Designing a minibinder against a leotiomyceta ACB domain-containing protein

Target sequence: MVTQSEAFKKAAEESKQLTSKPSNEDLLEIYALYKIGTGEDVEKAPAPGGKAKLKAWQKAVDDGITVEQAQEKYVAKVEEMKTTYGFDANKQPEAVGQE

Starting binder: SLRRVSEREVRRAARDLWSVISRIFYQGVASESLIRRLDRLYRRARRIAEIADEQDYESEDADMLYIGIERAPDVREAYRRYLRRLRR

Co-folded model of the target and the binder:
């Protein structure tokens, strides 16, 4: 139904390869952009496991962010976060991978 | 049947969950015992978050708890991928 750009799909994978914990504010921002970018409807969301997530999502919807804009903003935000928090394309739990 | 949560309970649940997430996901330290601890802390965190949501409890610690609950499945999946590579 909603088409996700290749850049958006790549950014979603890269957001899981950061090497330090992002701030709560940044995590909430990319959460909201991801939900809109995948075409999820905030009115039909399951009961949230967190009010902060719903608030961030609802605010982005209320600000008029479209699906295409959300995908573009998500890509840009993840690129910023890679710089801020560090990025490793080969990231794995190192202790489990070492003798 | 639901009970009320205290600030102390929410803070403790959030801190414990994020301590394990950080060790595994961001510091790259993982073991079977640490993953079992992640699973226990995740289940506790979800119970506390459900109660907090029903009583409209809001705080910075609750935000931290909710974000941790969302991240924990990604941490567990990273560990599963690692195990699959070791077995090849």
């Amino acid at each position: 139904m909603v088409t996700q750009s290749e850049a958006f799909k790549k950014a979603a994978e890269e957001s899981k390869q950061l090497t330090s914990k992002p701030s709560n504010e940044d995590l909430l921002e990319i959460y909201a952009l991801y939900k809109i970018g995948t075409g999820e409807d905030v009115e039909k969301a399951p009961a949230p496991g967190g009010k902060a997530k719903l608030k961030a999502w609802q605010k982005a919807v209320d600000d008029g962010i479209t699906v295409e804009q959300a995908q573009e903003k998500y890509v840009a935000k993840v690129e910023e976060m890679k710089t801020t928090y560090g990025f490793d394309a080969n990231k794995q739990p190192e202790a489990v991978g070492q003798e | 049947s639901l009970r009320r949560v205290s600030e102390r309970e929410v803070r403790r649940a959030a801190r414990d969950l994020w301590s394990v997430i950080s060790r595994i996901f961001y510091q790259g330290v993982a073991s079977e015992s640490l993953i079992r601890r992640l699973d226990r802390l995740y289940r506790r965190a979800r119970r506390i978050a459900e109660i907090a949501d029903e009583q409209d409890y809001e705080s910075e610690d609750a935000d931290m708890l909710y974000i941790g609950i969302e991240r924990a499945p990604d941490v567990r999946e990273a560990y599963r991928r690692y195990l699959r590579r070791l077995r090849r």

All structures and effects on binding described here come from computation rather than experiment.

Round 1. Y79→W leaves predicted affinity about the same. Y79, in the binder's third helix, has no steady contact with the target, and the larger tryptophan only grazes target A95. The extra ring surface apparently finds little to cover. The starting design remains the running best.

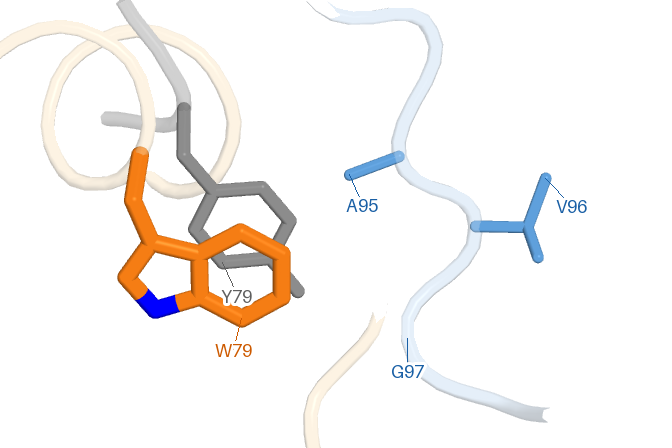
Y79→W near target A95, V96 and G97, with the old side chain gray, the new one orange and target residues blue. Only one of the repeated predictions is pictured each time, with dashes for its possible hydrogen bonds; a bond that most other predictions lack is treated as absent in the text.

Round 2. With Y82→I, the modelled interaction is essentially unchanged. The tyrosine, also in helix 3, brushes target Q92 and P93, whereas isoleucine packs against P93. Meanwhile, binder R85 loses its hydrogen bond to target Q92. A small gain may offset a small loss, and the substitution is not kept.

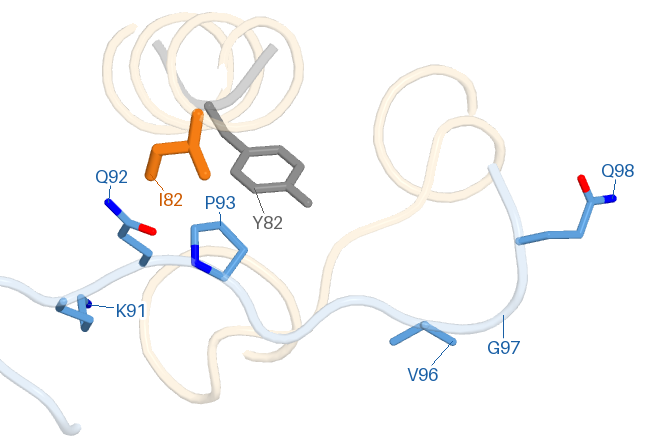
Y82→I beside target K91, Q92, P93, V96, G97 and Q98.

Round 3. Y26→L is predicted to weaken binding. In helix 1, the tyrosine lies against the target loop formed by T19, S20, K21 and P22. The leucine variant cannot be placed reliably, so its contacts are unknown, but a shorter, branched side chain plausibly covers this loop less well than a flat ring. Y26 stays.

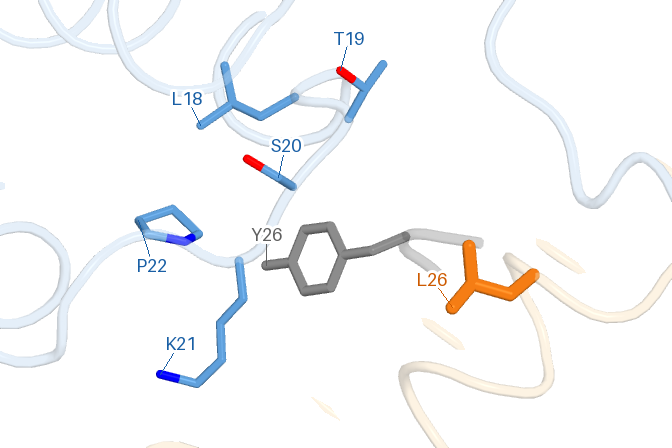
Y26→L by target L18, T19, S20, K21 and P22, with the variant laid onto the earlier design's pose.

Round 4. D53→E makes no clear difference to predicted affinity. The aspartate, in helix 2, only skims target P48 and K51. Glutamate keeps the charge and adds a methylene group, but its placement is too uncertain to show what that reach does. D53 is retained.

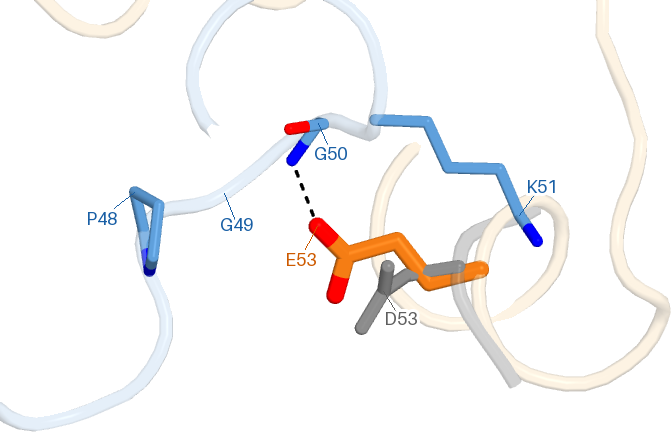
D53→E near target P48, G49, G50 and K51.

Round 5. With I67→L + Y82→L, the modelled interaction gets stronger. I67, in helix 3, rests on target N24, L27 and L28; leucine keeps these partners and also reaches K53. L82 packs against target V96, where tyrosine only brushed Q92 and P93. Leucine suits both helices and nonpolar neighbours, so either substitution could contribute, and this round cannot separate them. Both enter the running best.

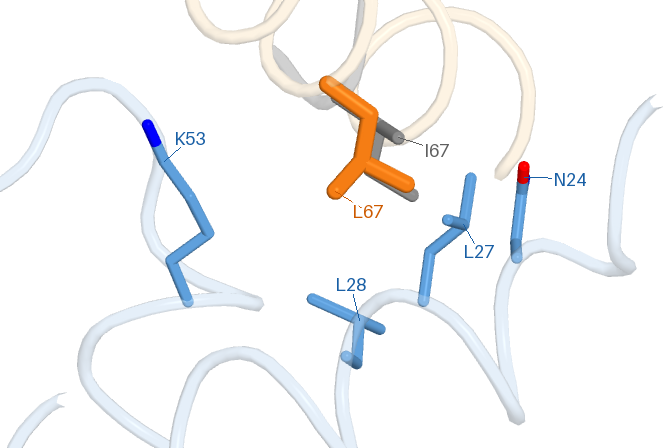
I67→L among target N24, L27, L28 and K53.

Round 6. Predicted affinity holds steady with R85→K. In the running best, this arginine near the end of helix 3 has no lasting target contact, and neither does lysine. The exchange preserves the positive charge and seems to matter little, so R85 remains.

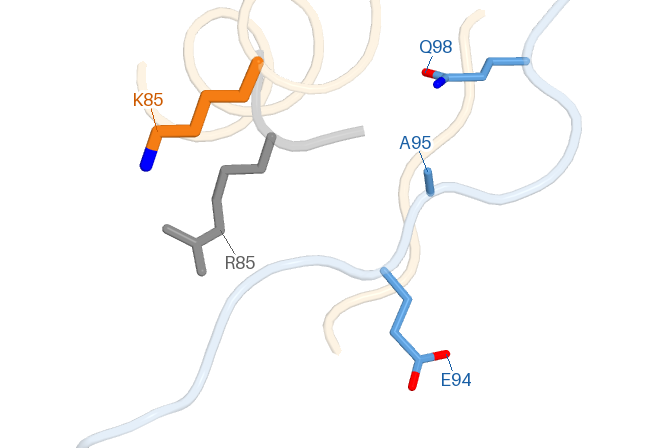
R85→K near target E94, A95 and Q98.

Round 7. E60→Y is expected to hurt binding. The backbone of E60, in helix 3, hydrogen-bonds to target N24. Tyrosine packs against N24 without that bond, and binder L82 picks up target A95. The new packing may be poor compensation for the lost polar contact or negative charge. The running best keeps E60.

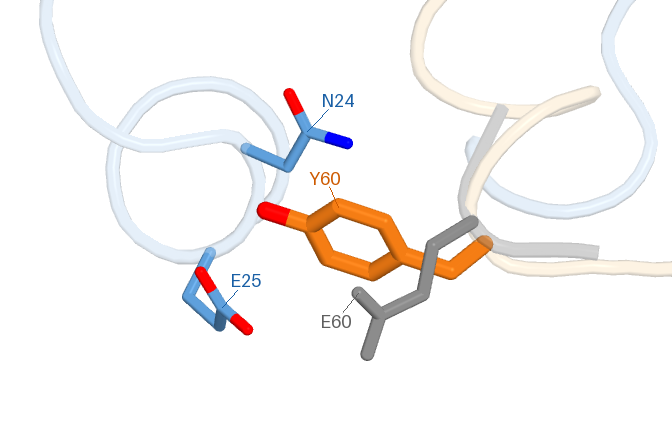
E60→Y beside target N24 and E25.

Round 8. Predicted affinity decreases with L67→V. Leucine spans target N24, L27, L28 and K53, while the valine variant has no dependable docking position. Valine is shorter and less favourable in a helix, so it may fall short of the target's leucines or unsettle helix 3. L67 is kept.

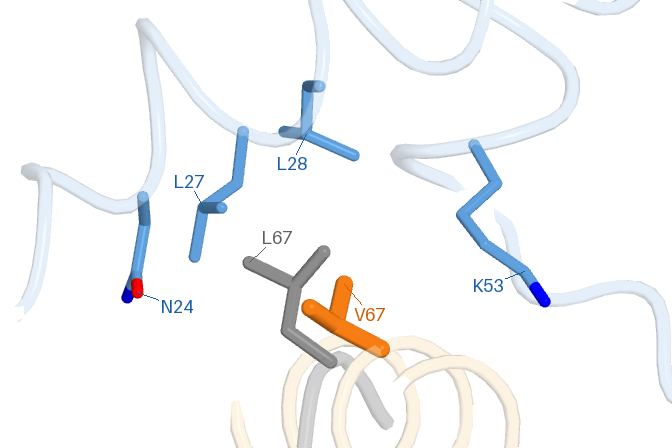
L67→V with target N24, L27, L28 and K53.

Round 9. Y26→F makes the modelled interaction weaker. In the running best, tyrosine covers the target loop from L18 through P22. Phenylalanine holds T19, S20 and K21 and gains a backbone hydrogen bond to target K91, but loses L18 and P22. Taken with round 3, this suggests that the loop favours the whole tyrosine, hydroxyl included, although no hydrogen bond from that hydroxyl is evident. Y26 stays.

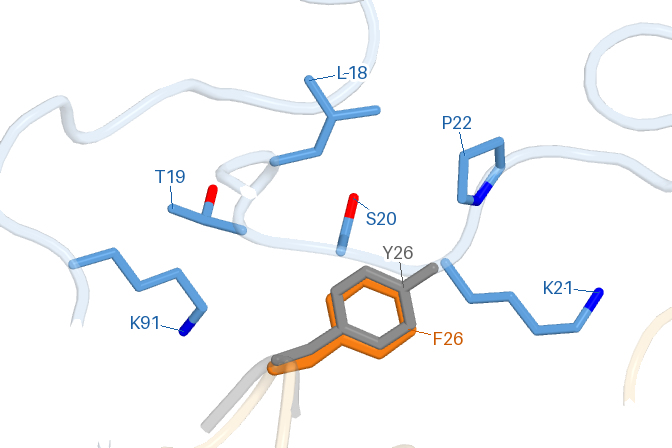
Y26→F against target L18, T19, S20, K21, P22 and K91.

Round 10. For M64→F + R85→V, predicted affinity is lower. M64, in helix 3, leans on target K21, and R85 has no steady partner. The variant's binding position is uncertain. A rigid ring might fit worse than flexible methionine, or valine might destabilize the helix, but neither substitution can be singled out. Both are dropped.

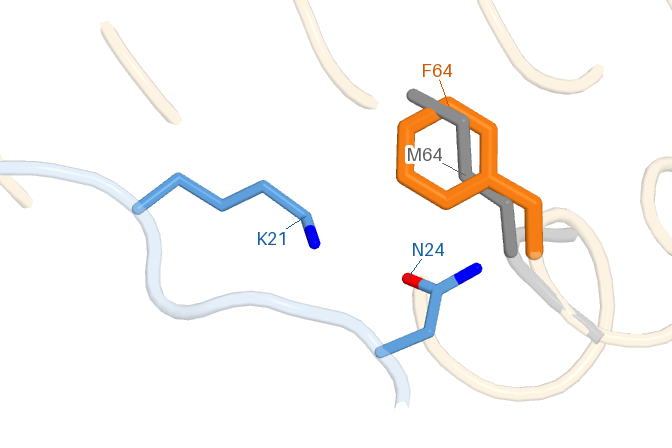
M64→F near target K21 and N24.

Round 11. W18→D is predicted to weaken binding. The tryptophan, in helix 1, packs against target K21 and L27, and no reliable arrangement emerges for the aspartate variant. Although aspartate could in principle pair with lysine, it cannot supply a broad surface for the lysine's hydrocarbon stem and the leucine, which probably explains the loss. W18 is retained.

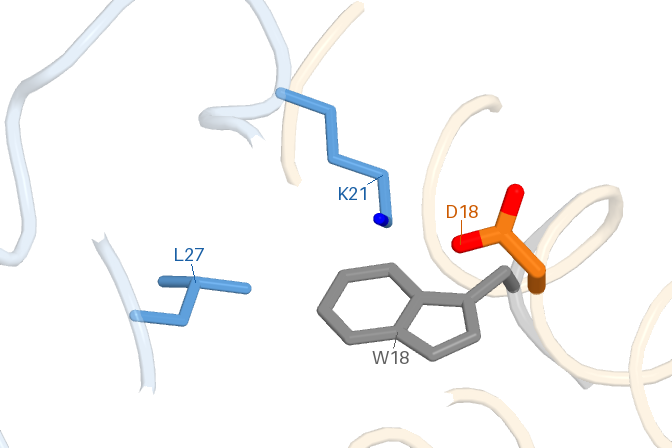
W18→D beside target K21 and L27.

Round 12. With S22→A, predicted affinity increases sharply. The serine, between W18 and Y26 along one face of helix 1, has no steady target contact, whereas alanine packs against target K21.

The binder also shifts on the target. Its D63 leaves target A52 to pack on L28 and hydrogen-bond to the K55 backbone, and its Y26 gains a backbone hydrogen bond to target K91. Binder E58 and Y66 give up packing on target K51 and G50, respectively. Removing the hydroxyl plausibly lets a nonpolar, helix-favouring residue settle against the lysine's stem and reseat the interface. This becomes the running best.

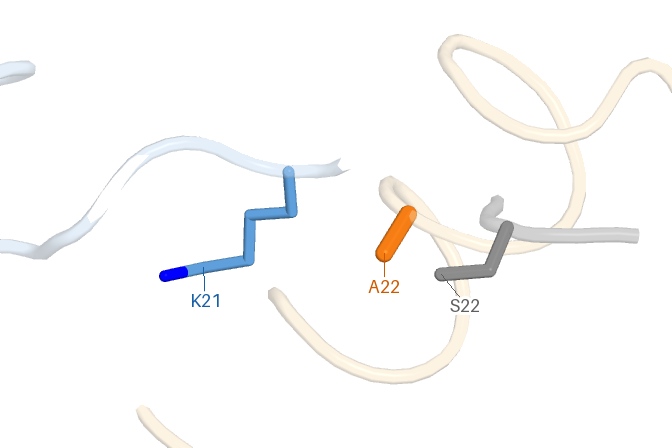
S22→A next to target K21.

Round 13. The modelled interaction gets much weaker with R23→D. Neither side chain at this helix 1 position touches the target steadily, yet the binder moves. A22 loses target K21, and D63 gives up target L28 and its hydrogen bond to the K55 backbone, returning to A52. Binder D56 and L67 gain target K51 and L28, respectively, but key features of round 12 are undone. The cause is probably indirect, perhaps the charge reversal or aspartate's poor fit in a helix. R23 stays.

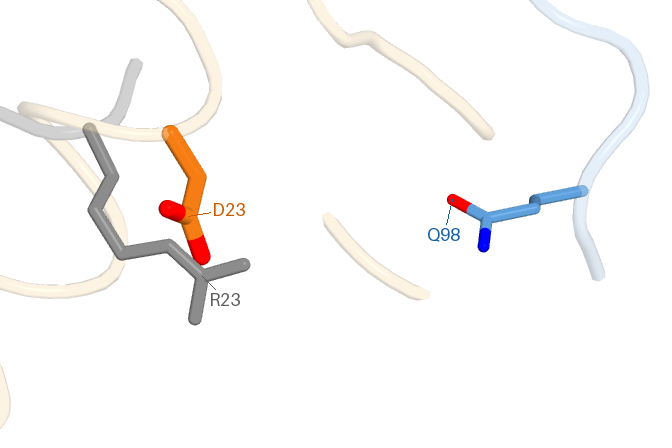
R23→D with target Q98.

Round 14. E50→R is expected to help binding. The glutamate, in helix 2, barely reaches target P48, and arginine has no steady target contact at all. Elsewhere, binder Y66 loses its packing on target K53. These contacts do not explain the improvement, which might arise from altered charge interactions within the binder. R50 joins the running best.

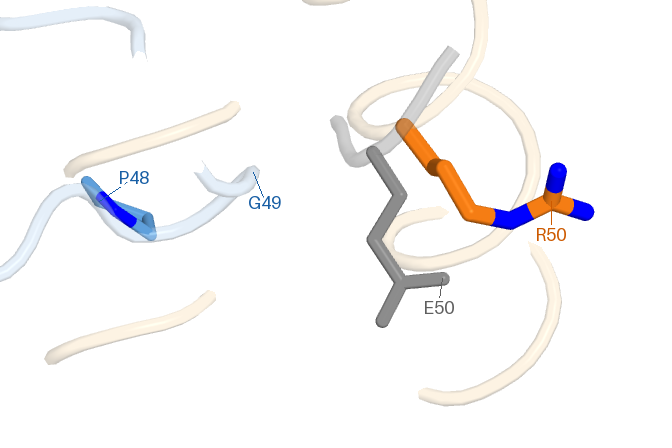
E50→R near target P48 and G49.

Round 15. Predicted affinity is lower with W18→F. Phenylalanine packs against the same target residues as tryptophan, K21 and L27, and binder A30 and L82 both gain contact with target V96. Keeping the same partners need not mean covering them equally well. As in round 11, the site seems to prefer the broad indole, and W18 is kept.

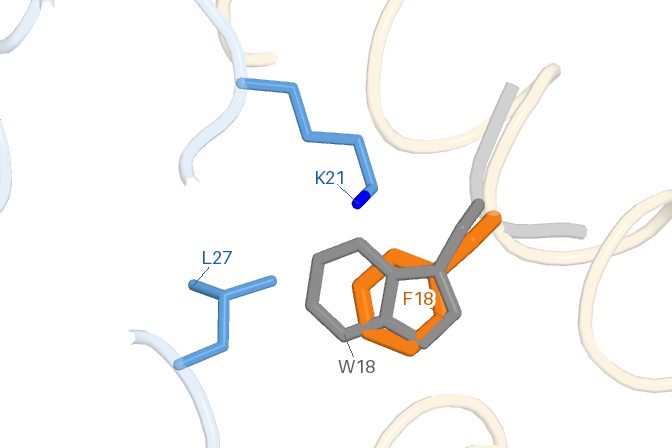
W18→F against target K21 and L27.

Round 16. L82→N leaves the modelled interaction about as strong as before. By this stage L82 has no steady target contact, and asparagine makes none either. Tolerance of a polar replacement suggests that the position contributes little in this arrangement. The running best retains L82.

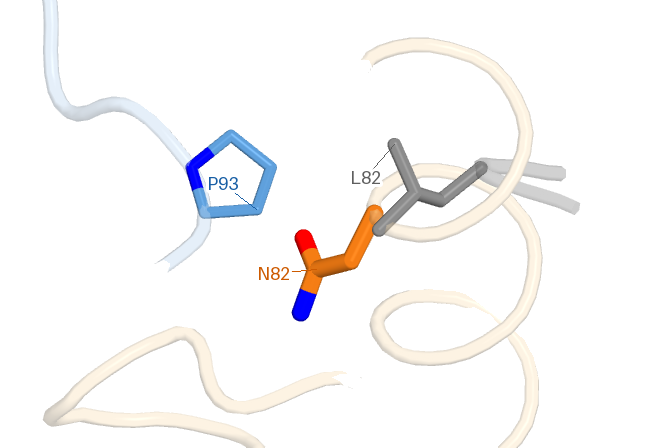
L82→N near target P93, with the old binder laid onto the new pose.

Round 17. A22→S is predicted to weaken binding greatly. Alanine packs against target K21, while serine only grazes it, and the binder shifts again. D63 loses target L28, L54 and its hydrogen bond to the K55 backbone, falling back on A52. Binder L67 gains target N24 and L28, evidently without making up the difference. This reversal of round 12 supports the inference that a small nonpolar group here helps set the whole arrangement. A22 stays.

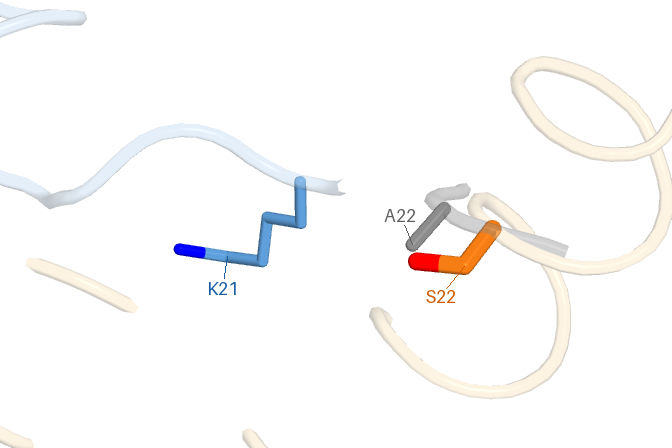
A22→S next to target K21.

The best design overall is the one from round 14, carrying S22→A + E50→R + I67→L + Y82→L. Its predicted affinity is far higher than the starting design's, and its interface is modelled with confidence.

Final binder: SLRRVSEREVRRAARDLWSVIARIFYQGVASESLIRRLDRLYRRARRIARIADEQDYESEDADMLYLGIERAPDVREAYRRLLRRLRR

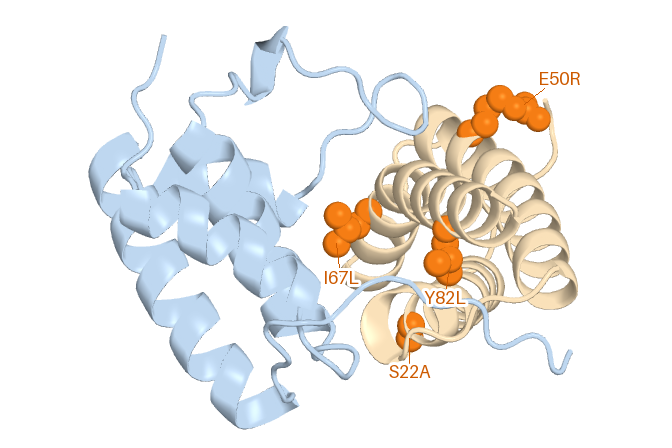
The whole final complex, with the target pale blue, the binder pale orange and the side chains that differ from the start as orange spheres.

For this target, the predictions favor a helix 1 face that gathers around target K21: tryptophan at binder position 18, also reaching target L27; alanine at 22; and tyrosine at 26, lying along the loop from L18 to P22. In helix 3, they favor leucine over valine at 67, where it finally rests on target L27 and Y31. Nearby, M64 packs on target N24 and L28.

Polar residues complete the modelled interface. Binder D63 hydrogen-bonds to the backbone of target K55 and A56, and D53 to that of K51 and A52, although glutamate at 53 was tolerated early on. Binder E70 hydrogen-bonds to target Y31 and forms a salt bridge with K35. The binder's aromatic F25 covers target K16, and its Y66 meets P48, A52 and L54. Positions 25, 63, 66 and 70 were never varied, so their preferences are untested.

The predictions also favor arginine at 23 and 50, despite the lack of steady contacts, while 79, 82 and 85 tolerate the single substitutions tried. They argue against smaller side chains at 18, 26 or 67, tyrosine at 60 and, most strongly, serine at 22 or aspartate at 23.